Engineer: One target arginine, set on a helix, meets loops from both ends of our starting minibinder. The target is a gamma-glutamylcyclotransferase family protein from Chloroflexales.

Target sequence: MRPFFVYGTLKRGQTNYARFLAGHTVSETRAWLSAAALYTAGPYPFLVRAADLVPQNATVFGELIDVHPARYQHILALLDELEDYVPGRADNLYERVELPVQTVDGTRSAWVYVAGAAVEAAIRRGELRLIERGEW

Starting binder: MKFPPLTEEEAQEEADRQVDAIAAFLATGALSLIRPFARYIVEQLKSFSRDEQKRRVLANLRARNGKPLFPF

Predicted starting complex, target first:
């Protein structure tokens, strides 16, 4: 089992936390991911890590969500469905990857939904805007 | 897959958020960032009033077992 690093609508106080995560979590911990940036076309963010898209010292702020063990597999499948992630599909808008994520108490390995190749290409074409503070 | 059920109030609120997202995608022109099915729906709805868009989005939400058009 791994926690989820969330940086958008799945954060506490955001709409998808209430619908998908509330009542299924053990903890929610402030966290951040270095050498990463957020981009958006408006309604929700994409996290990118490609060096040419990440400004010097850019950091993404969010939360680590630890899901109750008994609900973990269901929540994992549900979030994959929400994010429309299909393992191995070439045109996913989000890819689910494992990344080291920082907290005040140290680094934890977490699931992160990052921008897929199609989204990175769209950023390079100028179709999304940088969220300069790295926070949604 | 069956998404968490929505009360009527929650479904109305979700439909409002989805309609607002349609407006945002149309305003930015970033339709390539929308999966083909959702893009088709956006194209069909773009000429409708907000009330008509919401009614159709709500119907779609129900037909897809609570799955929204956009990955938030």
């Amino acid at each position: 089992m791994r926690p989820f690093f969330v940086y958008g609508t799945l954060k506490r106080g955001q709409t998808n936390y209430a619908r998908f995560l509330a009542g299924h979590t053990v903890s929610e911990t402030r966290a951040w991911l270095s050498a990463a940036a957020l981009y958006t076309a408006g309604p929700y963010p994409f996290l990118v890590r490609a060096a040419d898209l990440v400004p010097q010292n850019a950091t993404v702020f969010g939360e680590l969500i630890d899901v109750h063990p008994a609900r973990y597999q269901h929540i994992l499948a549900l979030l994959d469905e929400l994010e429309d992630y299909v393992p191995g599909r070439a045109d996913n808008l989000y890819e689910r990857v494992e990344l080291p994520v920082q907290t005040v108490d140290g680094t934890r390995s977490a699931w992160v939904y990052v921008a897929g190749a199609a989204v990175e290409a769209a950023i390079r074409r100028g179709e999304l805007r940088l969220i300069e503070r790295g926070e949604w | 897959m069956k998404f968490p059920p929505l009360t009527e109030e929650e479904a109305q609120e979700e439909a409002d958020r989805q309609v607002d997202a349609i407006a945002a995608f149309l305003a930015t022109g970033a339709l390539s960032l929308i999966r083909p099915f959702a893009r088709y729906i956006v194209e069909q709805l773009k000429s409708f009033s907000r009330d008509e868009q919401k009614r159709r989005v709500l119907a779609n939400l129900r037909a897809r077992n609570g799955k929204p058009l956009f990955p938030f």

Analyst: Everything said here about structures and binding comes from computational prediction, not measurement. Each trial alters the working design, the best binder so far, and swaps carry forward only when they improve it.

Engineer: What does p.Pro71Val do? This proline in the binder's tail touches target Tyr44, Glu83 and Tyr94.

Analyst: Predicted binding is weaker. Valine meets target Leu82 and Glu83 but neither tyrosine, suggesting that proline's ring fits that aromatic patch better.

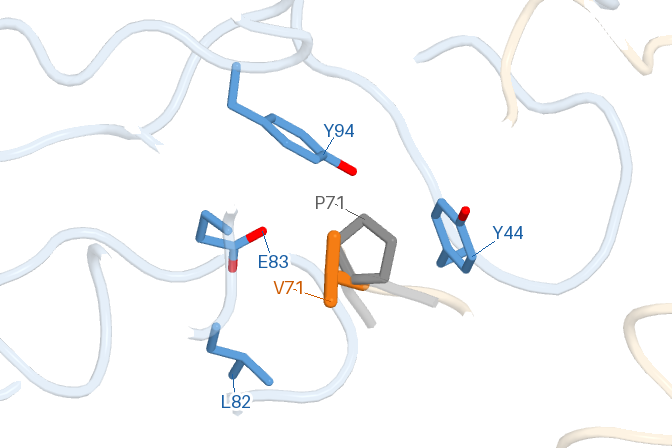
The p.Pro71Val swap, old side chain gray and new orange, with target Tyr44, Leu82, Glu83 and Tyr94 in blue. The close-ups each come from a single predicted structure, whose polar contacts are dashed; a bond that most other predictions lack is treated as absent in the text.

Engineer: And p.Leu6Gln with p.Gly66Trp? Both loop residues meet target Arg19, leucine by packing and glycine through a backbone hydrogen bond.

Analyst: The variant is far less likely to bind, by the model. It has no reliable placement, so contacts cannot tell us which swap is responsible.

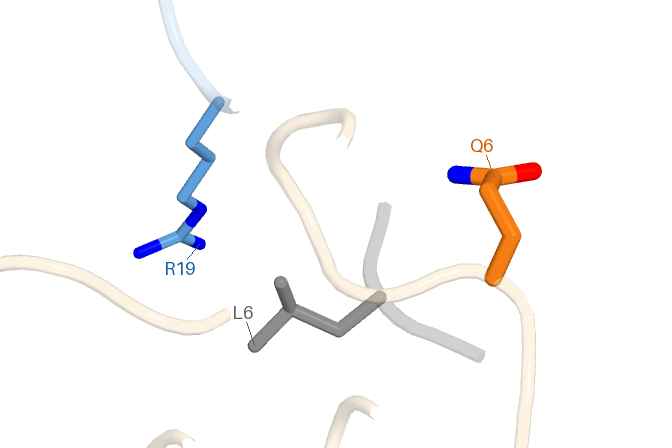
The p.Leu6Gln swap beside target Arg19, with the variant overlaid on the earlier design's pose.

Engineer: Binder Lys67, in the tail, forms a salt bridge with target Glu81. What about p.Lys67Arg?

Analyst: Expected affinity is about the same. Arginine keeps the bridge, so either positive side chain seems to serve, though binder Pro68 leaves target Leu82.

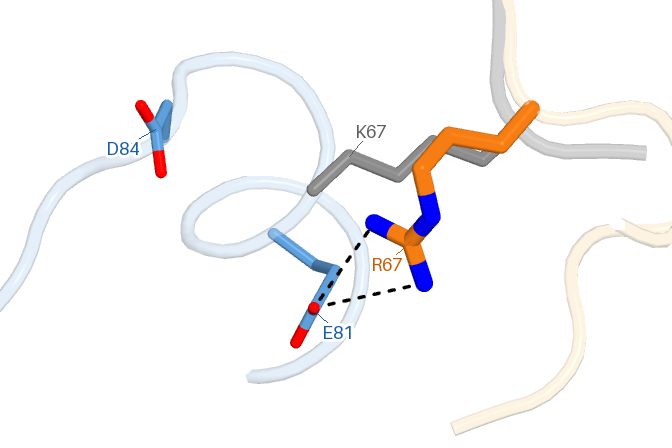
The p.Lys67Arg swap with target Glu81 and Asp84.

Engineer: How does p.Pro71Glu fare, replacing the proline against those target tyrosines?

Analyst: It is expected to reduce affinity. Glutamate's backbone hydrogen-bonds to target Tyr44, but the tyrosine packing disappears again, and nearby target Asp84 probably repels the new charge.

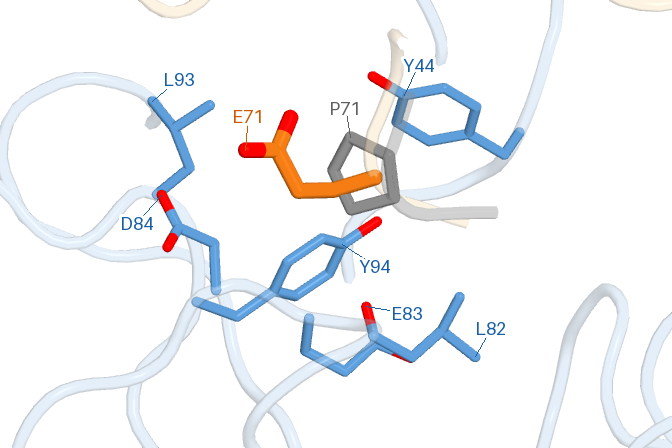
The p.Pro71Glu swap with target Tyr44, Glu83, Asp84 and Tyr94.

Engineer: What of p.Ala24Gln with p.Tyr40Ala? The alanine, on the binder's first helix, touches target Pro43; the tyrosine, on its second, has no lasting target contact.

Analyst: Predicted binding is stronger, and both swaps enter the working design. Glutamine reaches target Gly42 as well as Pro43, while binder Ala40 stays off the interface. Covering more of that loop may help, but neither swap is tested alone.

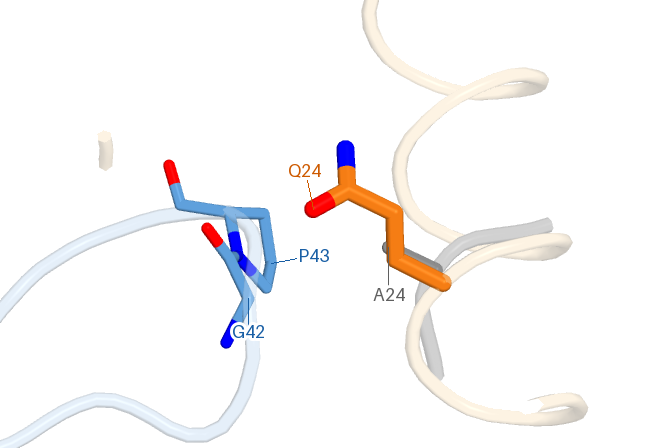
The p.Ala24Gln swap with target Gly42 and Pro43.

Engineer: The binder's first residue lies against target Ala77, Leu78 and Glu81. Does p.Met1Leu matter?

Analyst: Predicted binding is essentially unchanged. Leucine covers the same stretch of helix, apparently as an equivalent hydrophobic partner.

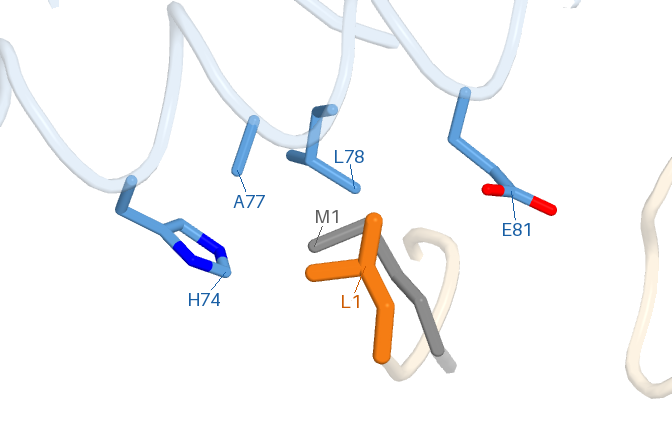
The p.Met1Leu swap with target Ala77, Leu78 and Glu81.

Engineer: And p.Leu33Val, in the loop after the binder's first helix? Leucine contacts target Val119 and Leu128.

Analyst: This is expected to enhance affinity, and it joins the working design. Valine touches target Phe46 and Val119, while target Ala41 gains contact with binder Phe25 and a backbone hydrogen bond with binder Thr28. The shorter side chain may let the neighboring helix settle closer.

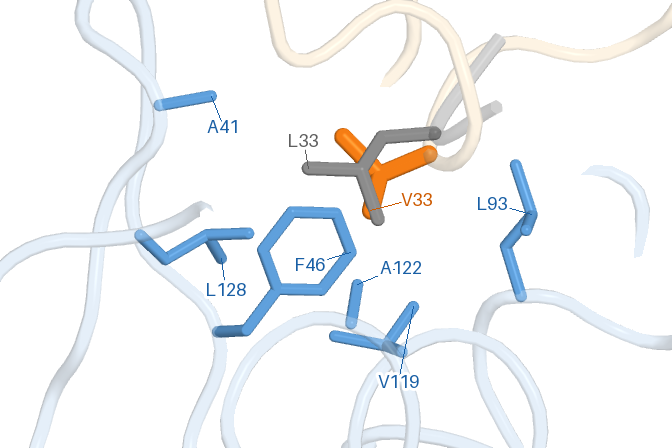
The p.Leu33Val swap with target Ala41, Phe46, Val119 and Leu128.

Engineer: Binder Phe3, in the opening loop, sits among target Arg19, Phe20, Leu78, Glu81 and Leu82. What happens with p.Phe3His?

Analyst: The variant is expected to be a much weaker binder. Histidine retains only target Phe20, and binder Thr28 loses its hydrogen bond. A smaller, more polar ring probably fills this largely hydrophobic pocket poorly.

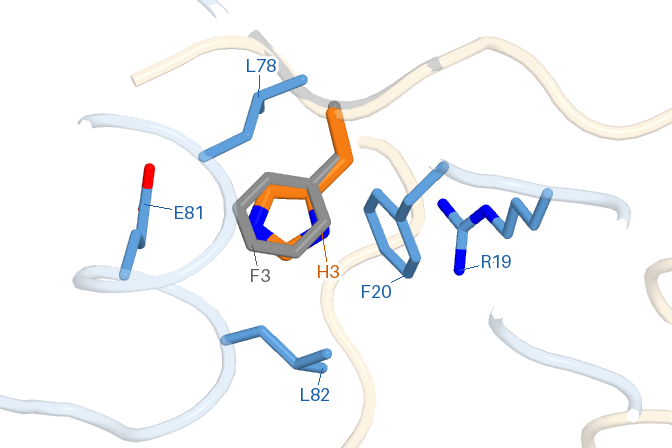
The p.Phe3His swap with target Arg19, Phe20, Leu78, Glu81 and Leu82.

Engineer: What about p.Phe3Leu with p.Lys67Leu, changing that pocket residue and the lysine paired with target Glu81?

Analyst: Predicted binding is far weaker. Binder Leu3 reaches only target Phe20 and Leu78; binder Leu67 touches target Phe20 and Glu81 without a salt bridge. Binder Pro4 also loses packing. Both the missing ring and the missing charge could contribute.

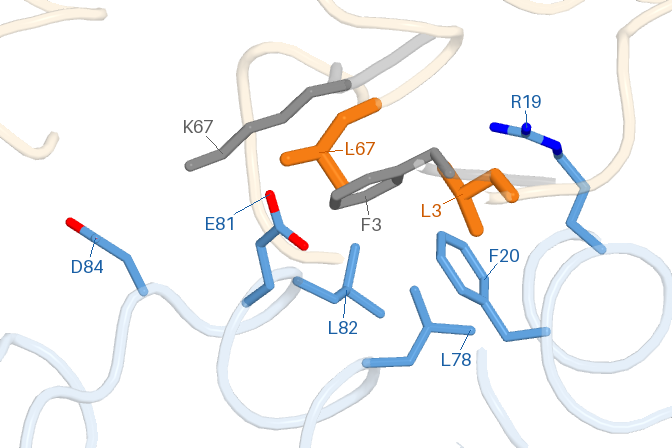
The p.Phe3Leu and p.Lys67Leu swaps with target Phe20, Leu78 and Glu81.

Engineer: Binder Gln24 rests against target Gly42 and Pro43. How does p.Gln24Trp compare?

Analyst: By the model, it is less likely to bind. Tryptophan keeps those contacts and hydrogen-bonds to the backbone of target Ala41, but binder Thr28 loses its own bond there. The bulky ring may displace a useful interaction.

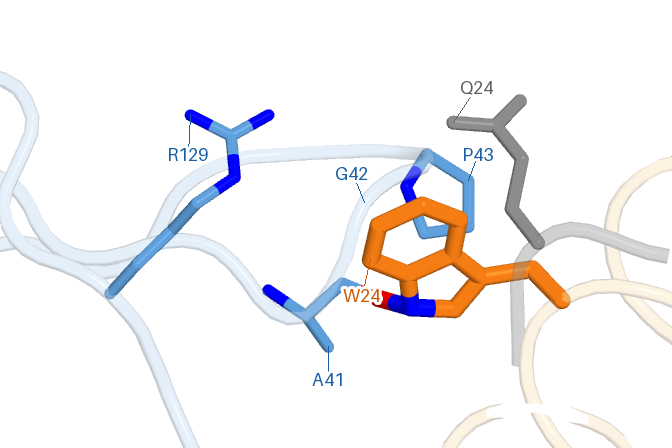
The p.Gln24Trp swap with target Ala41, Gly42 and Pro43.

Engineer: And p.Phe3Tyr with p.Phe72Leu? One phenylalanine fills the pocket by target Phe20; the other ends the binder against target Thr9 and Tyr44.

Analyst: Expected affinity stays roughly level. Tyrosine keeps most pocket contacts and hydrogen-bonds to the backbones of target Glu81 and Leu82. Leucine touches target Tyr44, and its backbone bonds to target Asn16, while other tail contacts loosen. Gains and losses may cancel.

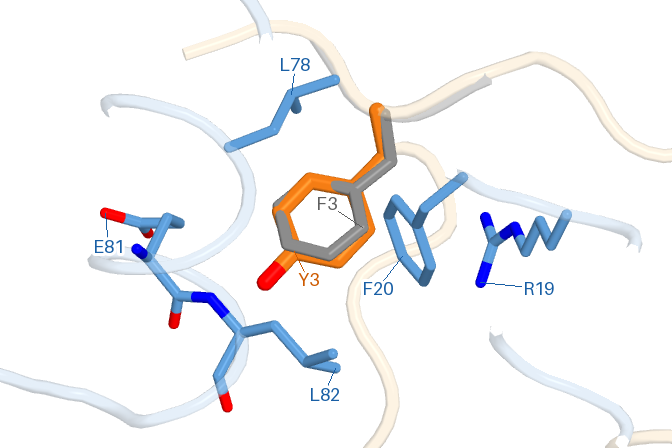
The p.Phe3Tyr swap with target Phe20, Glu81 and Leu82.

Engineer: On the binder's first helix, Arg17 touches target Thr15, and Ala21 touches target Pro43. What follows from p.Arg17Ala with p.Ala21Leu?

Analyst: Together they are expected to reduce affinity sharply. Alanine loses the contact, leucine keeps target Pro43, and binder Phe3 and Pro4 let go of target Arg19. Lost reach or added bulk may shift the binder; this trial cannot separate them.

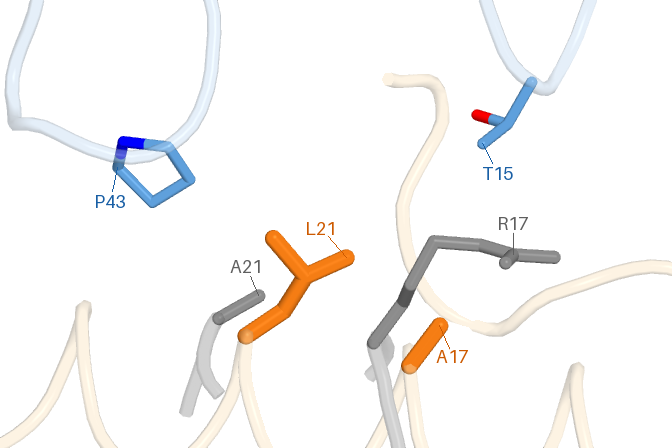
The p.Arg17Ala and p.Ala21Leu swaps with target Thr15 and Pro43.

Engineer: Consider p.Pro4Tyr with p.Val33Gly. The loop proline touches target Arg19, Phe20 and Leu78, its backbone bonding to that arginine; valine meets target Phe46 and Val119.

Analyst: Binding is much less likely, by the model, and no dependable arrangement emerges. Losing proline and adding glycine might loosen both loops, but that is conjecture.

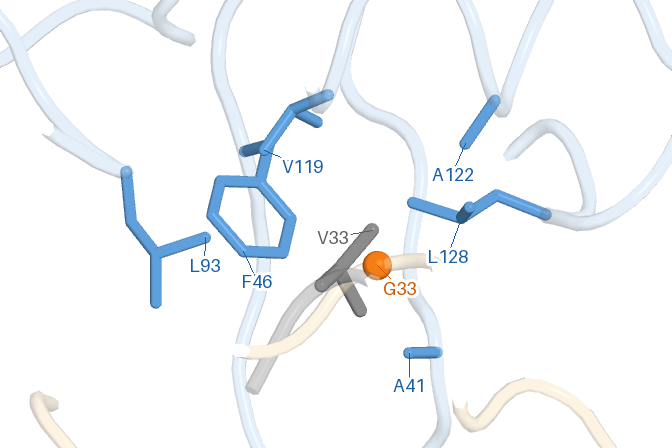
The p.Val33Gly swap with target Phe46 and Val119.

Engineer: What about p.Leu6Phe with p.Pro68Lys? These loop residues contact target Arg19 and Leu82, respectively.

Analyst: The result is expected to be a weaker binder. Phenylalanine still meets target Arg19. Lysine hydrogen-bonds to target Asn16 but brings positive charge near that arginine, and tail packing thins. Repulsion is plausible, though either swap could matter.

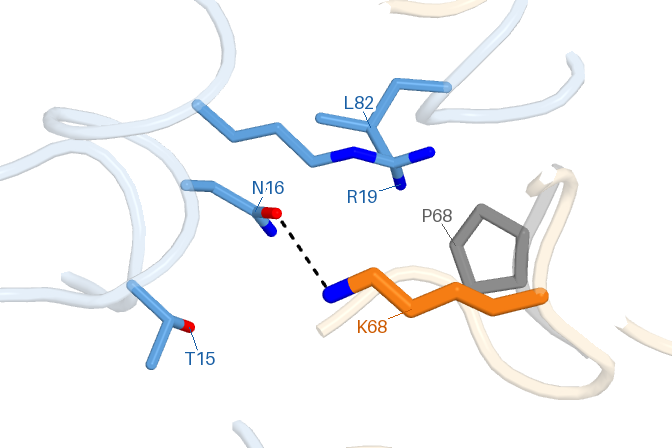
The p.Pro68Lys swap with target Asn16, Arg19 and Leu82.

Engineer: Binder Ser32, in the middle loop, hydrogen-bonds to target Arg125 and Glu127. What does p.Ser32Lys do?

Analyst: Predicted binding hardly moves. Lysine loses both bonds and sits near the like charge of target Arg125, so the contacts don't explain this tolerance.

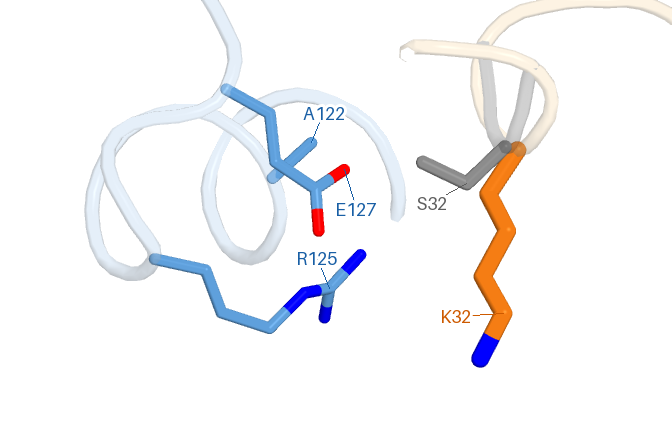
The p.Ser32Lys swap with target Arg125 and Glu127.

Engineer: And p.Leu6Tyr with p.Gly66Gln, replacing the leucine against target Arg19 and the glycine bonded to it?

Analyst: The pair is expected to reduce affinity. Tyrosine touches and hydrogen-bonds to the arginine, and glutamine keeps the backbone bond, but binder Pro68 leaves target Leu82. Perhaps the tail prefers glycine's backbone freedom, though that swap is not isolated.

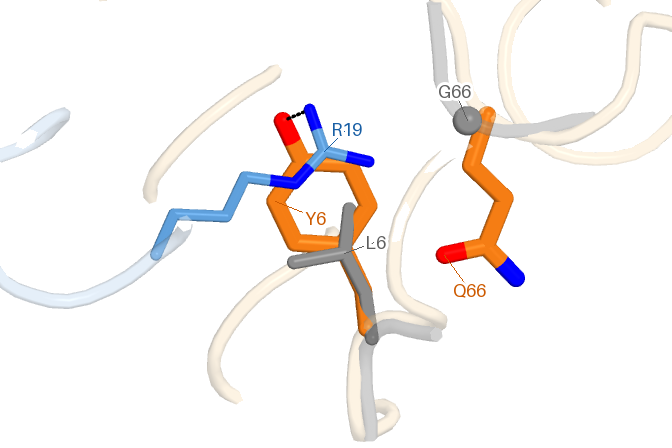
The p.Leu6Tyr and p.Gly66Gln swaps with target Arg19.

Engineer: How does p.Val33Phe fare, where valine meets target Phe46 and Val119?

Analyst: Predicted binding is weaker. The ring keeps both and adds target Ala41, Leu93, Ala118, Ala122 and Leu128, yet binder Thr28 loses its hydrogen bond. As with leucine here, extra bulk may hold the neighboring helix away.

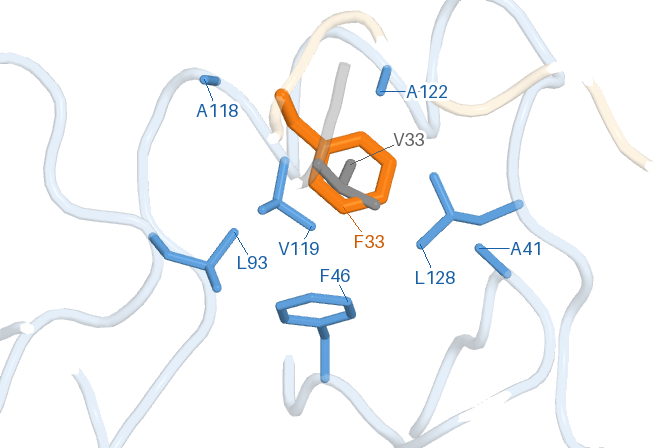
The p.Val33Phe swap with target Ala41, Phe46, Leu93 and Val119.

Engineer: Which design comes out best overall?

Analyst: The one carrying p.Ala24Gln, p.Leu33Val and p.Tyr40Ala. It is expected to be a much stronger binder than the start, and its interface is confidently predicted.

Final binder: MKFPPLTEEEAQEEADRQVDAIAQFLATGALSVIRPFARAIVEQLKSFSRDEQKRRVLANLRARNGKPLFPF

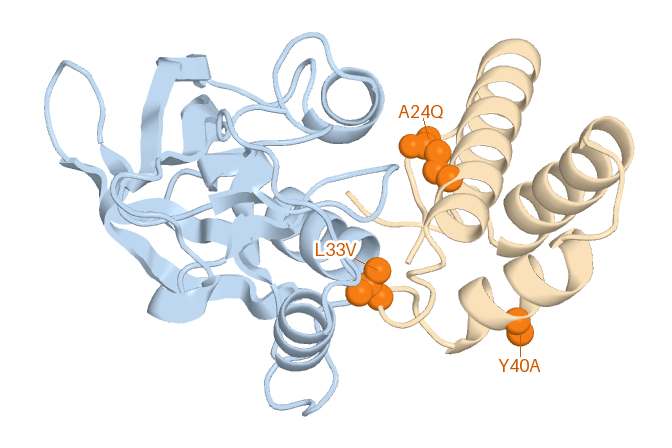
The final complex, target pale blue and binder pale orange, with side chains that differ from the start as orange spheres.

Engineer: What does this target want from a binder?

Analyst: The predictions favor phenylalanine, or possibly tyrosine, at binder position 3, in the pocket by target Phe20 and Leu78. They favor keeping binder Pro4, Leu6 and Gly66 around target Arg19, and binder Arg17 and Ala21 on the first helix, though that evidence comes from paired swaps. The binder's tail does best with a positive side chain at 67 facing target Glu81, and proline at 71 against the target's tyrosines.

Near target Ala41, they favor moderate size: glutamine at binder position 24, introduced alongside alanine at 40, and valine at 33, apparently leaving room for binder Thr28 to hydrogen-bond. They disfavor large aromatics at binder positions 24 and 33 despite the added contacts, smaller side chains at 3, negative charge near target Asp84 and, more tentatively, positive charge beside target Arg19.